The target was glutaredoxin from Actinomycetes.

Target sequence: MVGSASKQPPRDAPPAVLVTVVESEACHFCVDAHRVLVALAVDFPLVVDSVDIRSETGRQLMARHRAVMSPLVLIDGAFFSNGRLPRRKLAKLLRQRFGTPTGVQSARSGGTHG

Starting minibinder sequence: QTLKEIIKKVAEYDDEDAEELIEEMKIYMGGKLSDEELFEKIKKIIENGGPEEYAKEYEEVKKEAFYLLEYLMFIVKKANQ

Nothing was measured in the laboratory: all structures and effects on binding are a model's predictions.

## Mutant 1: D14W

The binder's loop residue D14 lay against target K89 and formed a salt bridge with target K92. Swapping it for tryptophan sharply decreased predicted affinity, so the starting design remained the parent sequence, the one on which the next mutant was built. No reliable binding mode emerged. Losing the negative charge beside two lysines, adding a bulky ring, or both could have been responsible.

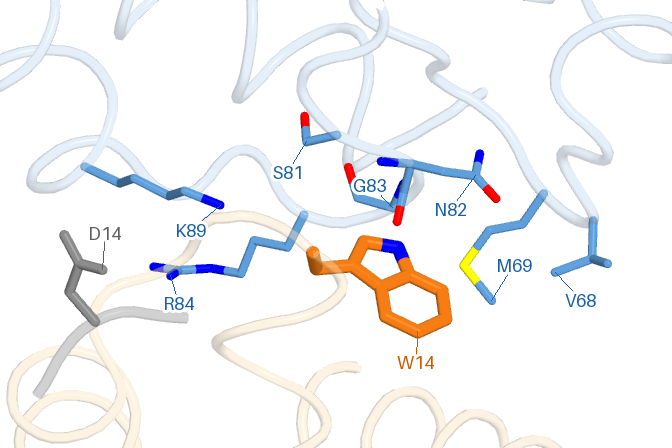
D14W laid onto the parent's pose near target M69, R84 and K89, with the old side chain gray, the new one orange and target residues blue. Each close-up shows one of several predicted models, with close polar atoms joined by dashes; some don't hold up in repeat predictions, and the text doesn't count them.

## Mutant 2: L21F/Y71E

In the binder, L21 of helix 2 touched target R84, and Y71 of helix 5 touched target F29 and R84. L21F/Y71E was computed to be highly unfavorable and was dropped. The model could not place the binder with confidence. Glutamate may have been a poor substitute for an aromatic packing surface, but neither swap was tested alone.

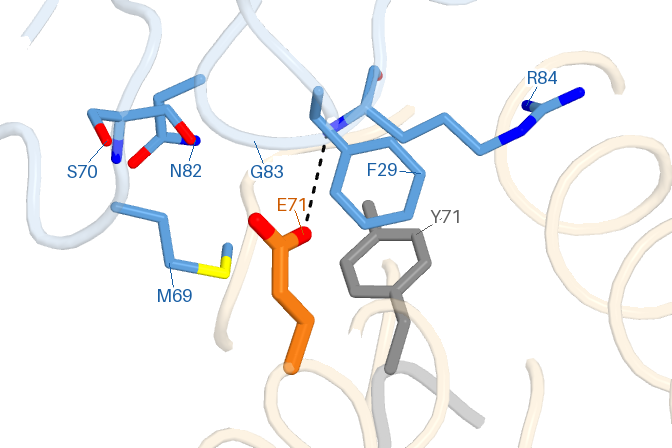
Y71E with target F29, M69, N82 and R84.

## Mutant 3: F66L/L68F

Both swaps lay in binder helix 5, where F66 had no lasting target contact and L68 rested against target F29 and R84. Predicted affinity increased, and F66L/L68F entered the parent sequence.

L66 made no lasting contact either, while F68 kept the leucine's partners, perhaps covering them better with its flat ring, although its effect was not isolated. Elsewhere, binder E20 gained a salt bridge to target R84, binder Y67 reached target F29, and binder Y71 hydrogen-bonded to the target backbone at N82. Binder L21 lost touch with R84.

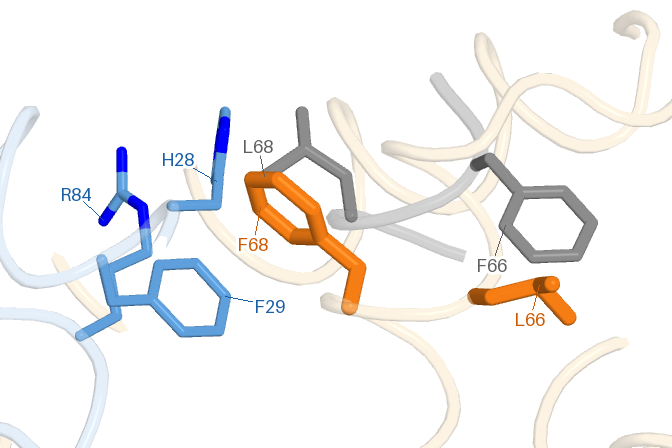
F66L/L68F with target H28, F29 and R84.

## Mutant 4: Y13R/E16V

Binder Y13, in the loop, hydrogen-bonded to the target's R84 backbone and leaned on its P86, while binder E16, in helix 2, touched target R88. With Y13R/E16V the modelled interface deteriorated severely, and the parent sequence stood. No dependable complex was found. Both swaps made the binder more positive, which probably suited this arginine- and lysine-rich surface poorly.

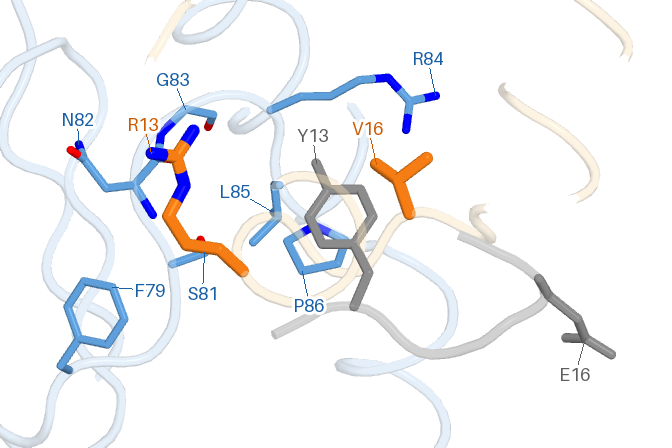
Y13R/E16V overlaid on the parent's pose, with target F79, R84 and P86.

## Mutant 5: E20D

E20, in binder helix 2, formed salt bridges with target R84, R87 and R88. Shortening it to aspartate left predicted affinity essentially unchanged, and the parent sequence kept glutamate. D20 paired only with R88, suggesting that the other bridges added little. Exposed ion pairs often compete with water for only a small net gain.

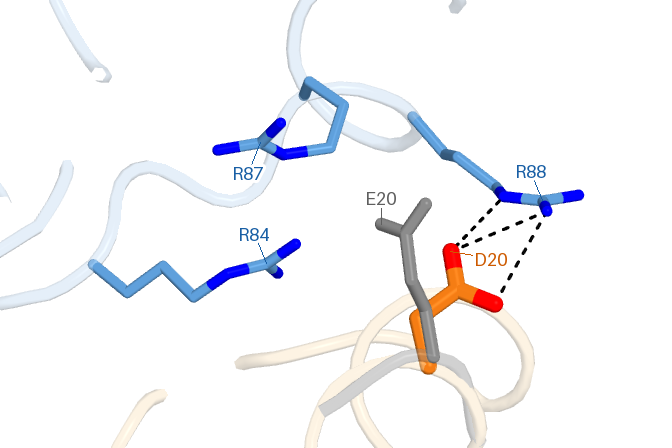
E20D with target R84, R87 and R88.

## Mutant 6: E16Y/F74L

Binder E16 lay against target R88, and F74, in binder helix 5, covered target V68 and M69. Predicted affinity was much lower for E16Y/F74L, which was discarded. Y16 only grazed target R84 and P86, and L74 made no consistent contact. Both positions had lost their partners, so either swap could have contributed.

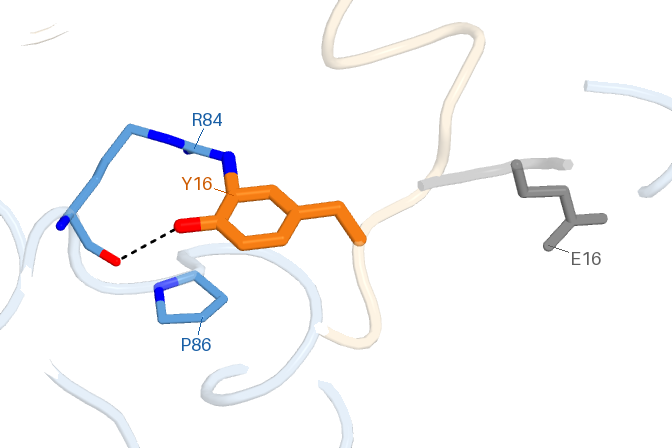
E16Y near target R84 and P86, with the parent binder laid onto the new pose.

## Mutant 7: D14E/F68L

This mutant lengthened binder D14, the partner of target K89 and K92, and reverted binder F68, beside target F29 and R84, to leucine. Predicted affinity decreased steeply, and neither swap was kept. The binder's placement became uncertain. Since L68 had supported an interface in the starting design, the longer acid at 14 may have been part of the problem.

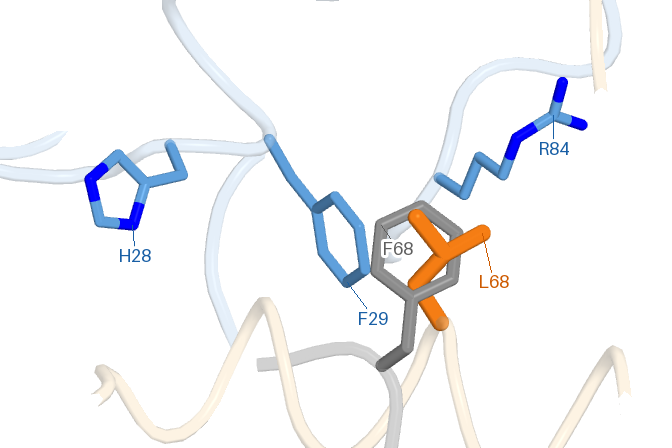
F68L with target H28, F29 and R84.

## Mutant 8: D17R/Y67E

D17, in binder helix 2, nestled against target P86 and R88 and hydrogen-bonded to the target backbone at R87, R88 and K89. Y67, in binder helix 5, touched target H28 and F29. D17R/Y67E was computed to be strongly unfavorable, leaving the parent sequence as it was. The model gave no trustworthy arrangement. Consecutive backbone NH groups can cradle a carboxylate, and arginine presumably could not fill that role.

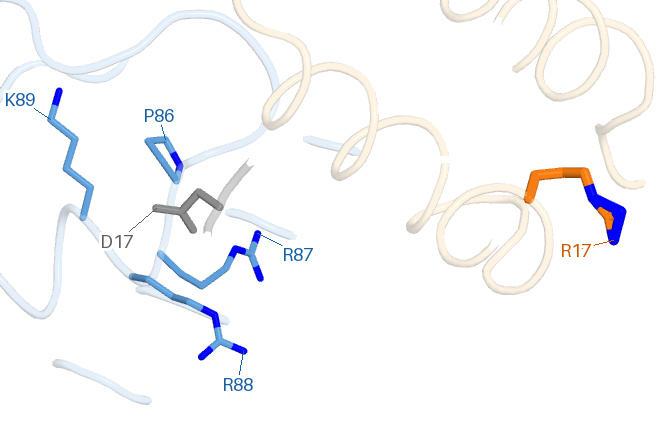
D17R superimposed on the parent's pose, with target P86, R87, R88 and K89.

## Mutant 9: E12N/D17E

The binder's loop residue E12 made a backbone hydrogen bond with target K89, and binder D17 held the target backbone from R87 to K89. The modelled interface deteriorated greatly with E12N/D17E, and the mutant was set aside. No clear docking position remained. Glutamate preserved the charge at 17 but may have been too long for those hydrogen bonds, though E12N could also have mattered.

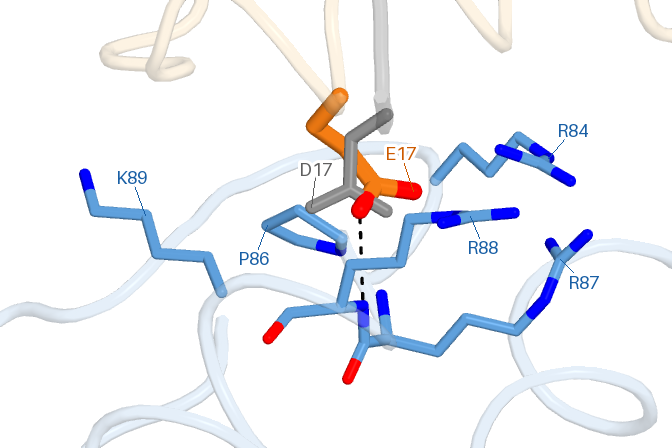
D17E with target R84 and P86 through K89.

## Mutant 10: E20Y

Tyrosine replaced binder E20, the acid paired with target R84, R87 and R88. Predicted affinity was far lower, so E20 stayed. Y20 rested against R88 without any salt bridge. Given that aspartate had been tolerated, charge seemed to matter more here than exact length.

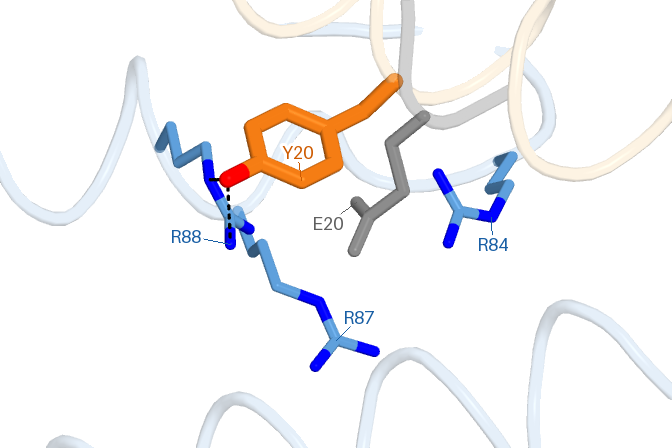
E20Y with target R84, R87 and R88.

## Mutant 11: E12Q/K63P

Binder E12, with its backbone hydrogen bond to target K89, became glutamine, and K63, which had no persistent target contact in binder helix 5, became proline. The pair was computed to be favorable and joined the parent sequence. Q12 kept the hydrogen bond and also touched target F79, while P63 found no regular partner. The added contact may have helped, but so might an effect of proline on the helix's shape.

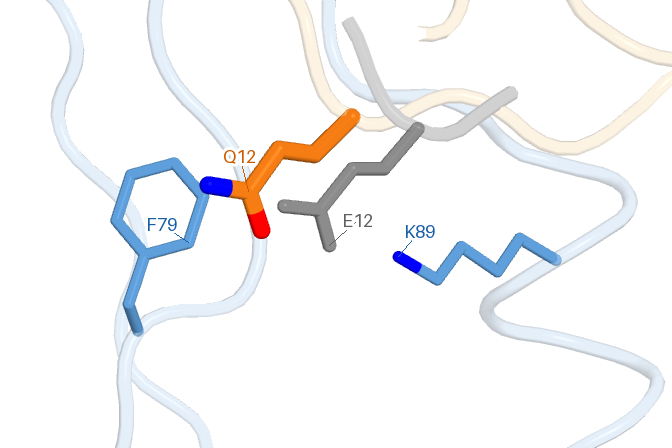
E12Q with target F79 and K89.

## Mutant 12: Y67E

Binder Y67, which lay against target H28 and F29, was now swapped for glutamate on its own. The modelled interface improved, and Y67E was carried forward.

E67 retained both partners, reached target C27 and hydrogen-bonded to the backbone of H28 and F29. Its carboxylate probably suited the free NH groups at the start of that target helix. This also pointed to D17R as the likely liability in mutant 8: a useful swap can be hidden by its companion.

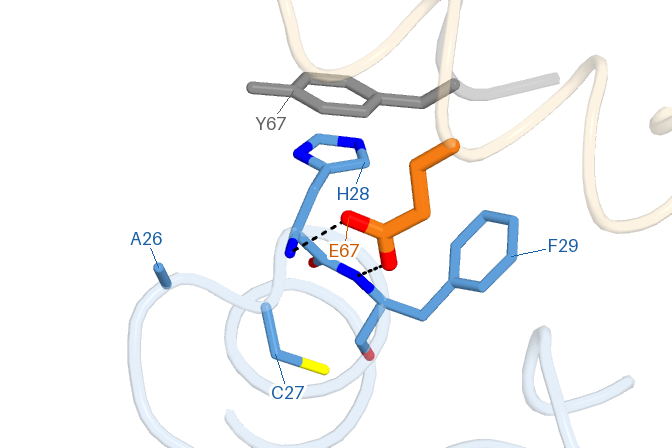
Y67E with target A26, C27, H28 and F29.

## Mutant 13: Y13W/E16W

Tryptophans replaced binder Y13, which engaged target P86 and the R84 backbone, and binder E16, which touched target R88. Predicted affinity decreased, and the parent sequence was retained.

W13 lay against R84 and P86 without the hydrogen bond, and W16 touched target R87 and R88. Binder D14 gained a salt bridge to R88 but left target K89, while binder E20 lost its bridge to R88. The larger rings apparently did not compensate for the disturbed polar contacts.

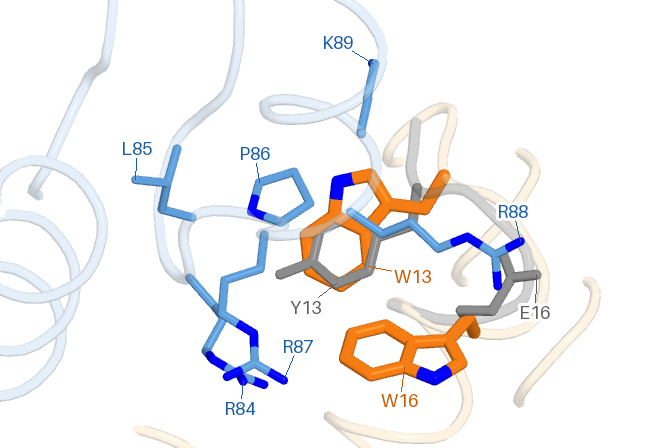
Y13W/E16W with target R84, P86, R87 and R88.

## Mutant 14: D17Q

Binder D17, hydrogen-bonded to the target backbone from R87 to K89, became the longer, neutral glutamine. A large decrease in predicted affinity ruled the swap out.

The binder shifted, with Q17 touching target P86 and K89 and bonding to the backbone of target F80 instead. Binder Q12 traded its K89 bond for one to the target's H65 backbone and a contact with its F79. Binder Y13 met target S81, and binder D14 lost target K89 and K92. Aspartate at 17 therefore appeared to hold the neighboring loop in register.

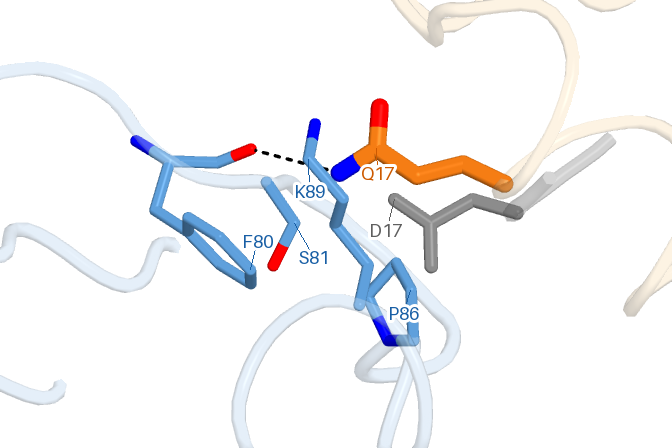
D17Q with target F80, S81, P86 and K89, the parent binder overlaid on the new pose.

## Mutant 15: Q12E/L21Y

In the parent sequence at this stage, Q12 made the backbone hydrogen bond to target K89, and L21 again touched target R84. Predicted affinity was higher with Q12E/L21Y, and both swaps were adopted.

E12 and Y21 kept those same partners. Binder E67 gained contact with target M69, and binder Y71 lost target F29. The contacts did not clearly explain the gain, although a ring against arginine or the restored charge near lysine might have helped.

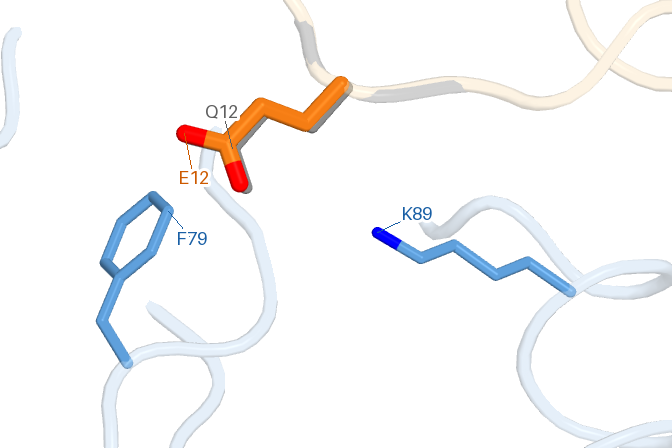
Q12E with target F79 and K89.

## Mutant 16: E67F

Phenylalanine replaced binder E67, which touched target C27, H28, F29 and M69 and bonded to the H28 and F29 backbone. The modelled interface deteriorated sharply, so E67 remained. F67 still touched C27, H28 and F29, and binder Y71 gained packing against target N82, but the glutamate's hydrogen bonds and M69 contact were gone. As with tyrosine earlier, a ring seemed worth less here than a carboxylate.

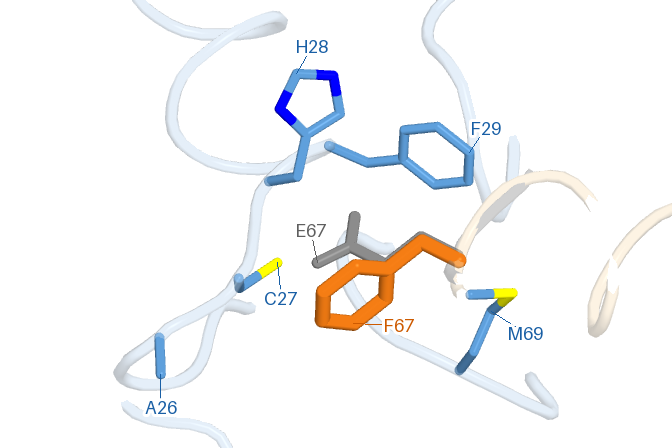
E67F with target C27, H28, F29 and M69.

## Mutant 17: D14E/E67Y

This mutant extended binder D14, beside target K89 and K92, and returned binder E67, on the backbone of target H28 and F29, to tyrosine. It was computed to be very unfavorable and was not kept. No convincing bound structure emerged. Undoing Y67E probably cost something, but tyrosine had supported an interface before, so suspicion again fell partly on D14E.

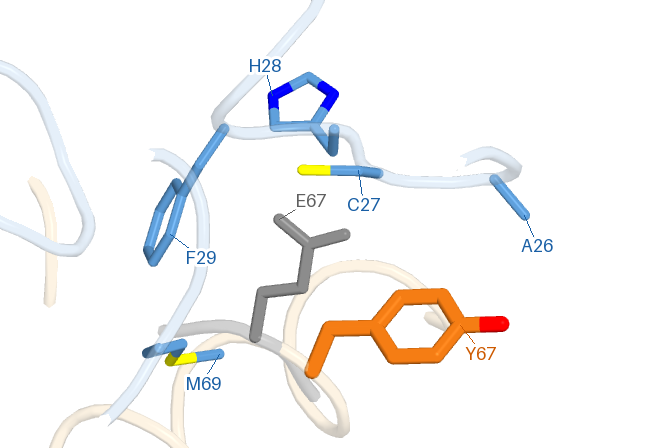
E67Y laid onto the parent's pose, with target C27, H28, F29 and M69.

## Mutant 18: D17Y/Y71Q

Binder D17 held the target backbone from R87 to K89, while binder Y71 now touched target M69 and G83 and hydrogen-bonded to target N82. Predicted affinity decreased greatly with D17Y/Y71Q, and the parent sequence was unchanged. The binding geometry was left unresolved. Losing D17 was a plausible cause, as in mutant 14, though the share due to Y71Q was unknown.

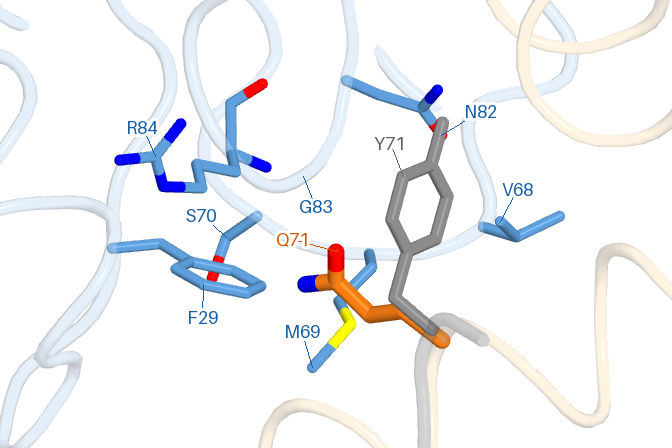
Y71Q overlaid on the parent's pose, with target F29, M69, N82 and G83.

## The final design

Mutant 15 was the best design overall. It differed from the start by L21Y/K63P/F66L/Y67E/L68F, with much higher predicted affinity and a confidently modelled interface.

Final sequence: QTLKEIIKKVAEYDDEDAEEYIEEMKIYMGGKLSDEELFEKIKKIIENGGPEEYAKEYEEVKPEALEFLEYLMFIVKKANQ

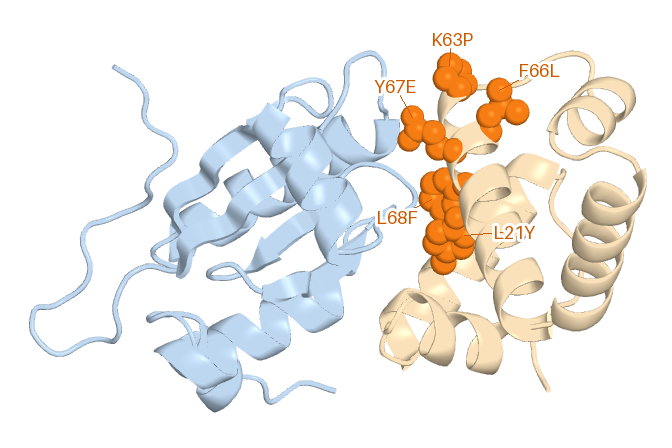
The whole final complex, with the target pale blue, the binder pale orange and side chains that differ from the start as orange spheres.

## What this target wants from a binder

The predictions favored two carboxylates on the binder that met the target's backbone: aspartate at 17 for target R87 to K89, and glutamate at 67 for target H28 and F29. They also favored acids facing the target's basic side chains, with binder D14 near K89 and K92 and either glutamate or aspartate at binder position 20 near R88.

Around these, the preferred design used aromatic packing. Binder Y13, Y21 and F68 gathered around target R84, with F68 also meeting target F29, while binder Y71 and F74 covered target M69 and V68 respectively. Y13 and Y71 supplied hydrogen bonds as well. The evidence for these rings, as for binder P63 and L66, came only from paired swaps and was less specific.

The predictions argued against replacing binder D17, even with a similar side chain, and against putting aromatic rings in place of the acids at 14, 20 or 67. Pairs that lengthened D14 or removed the acid at 16 were also computed to be unfavorable.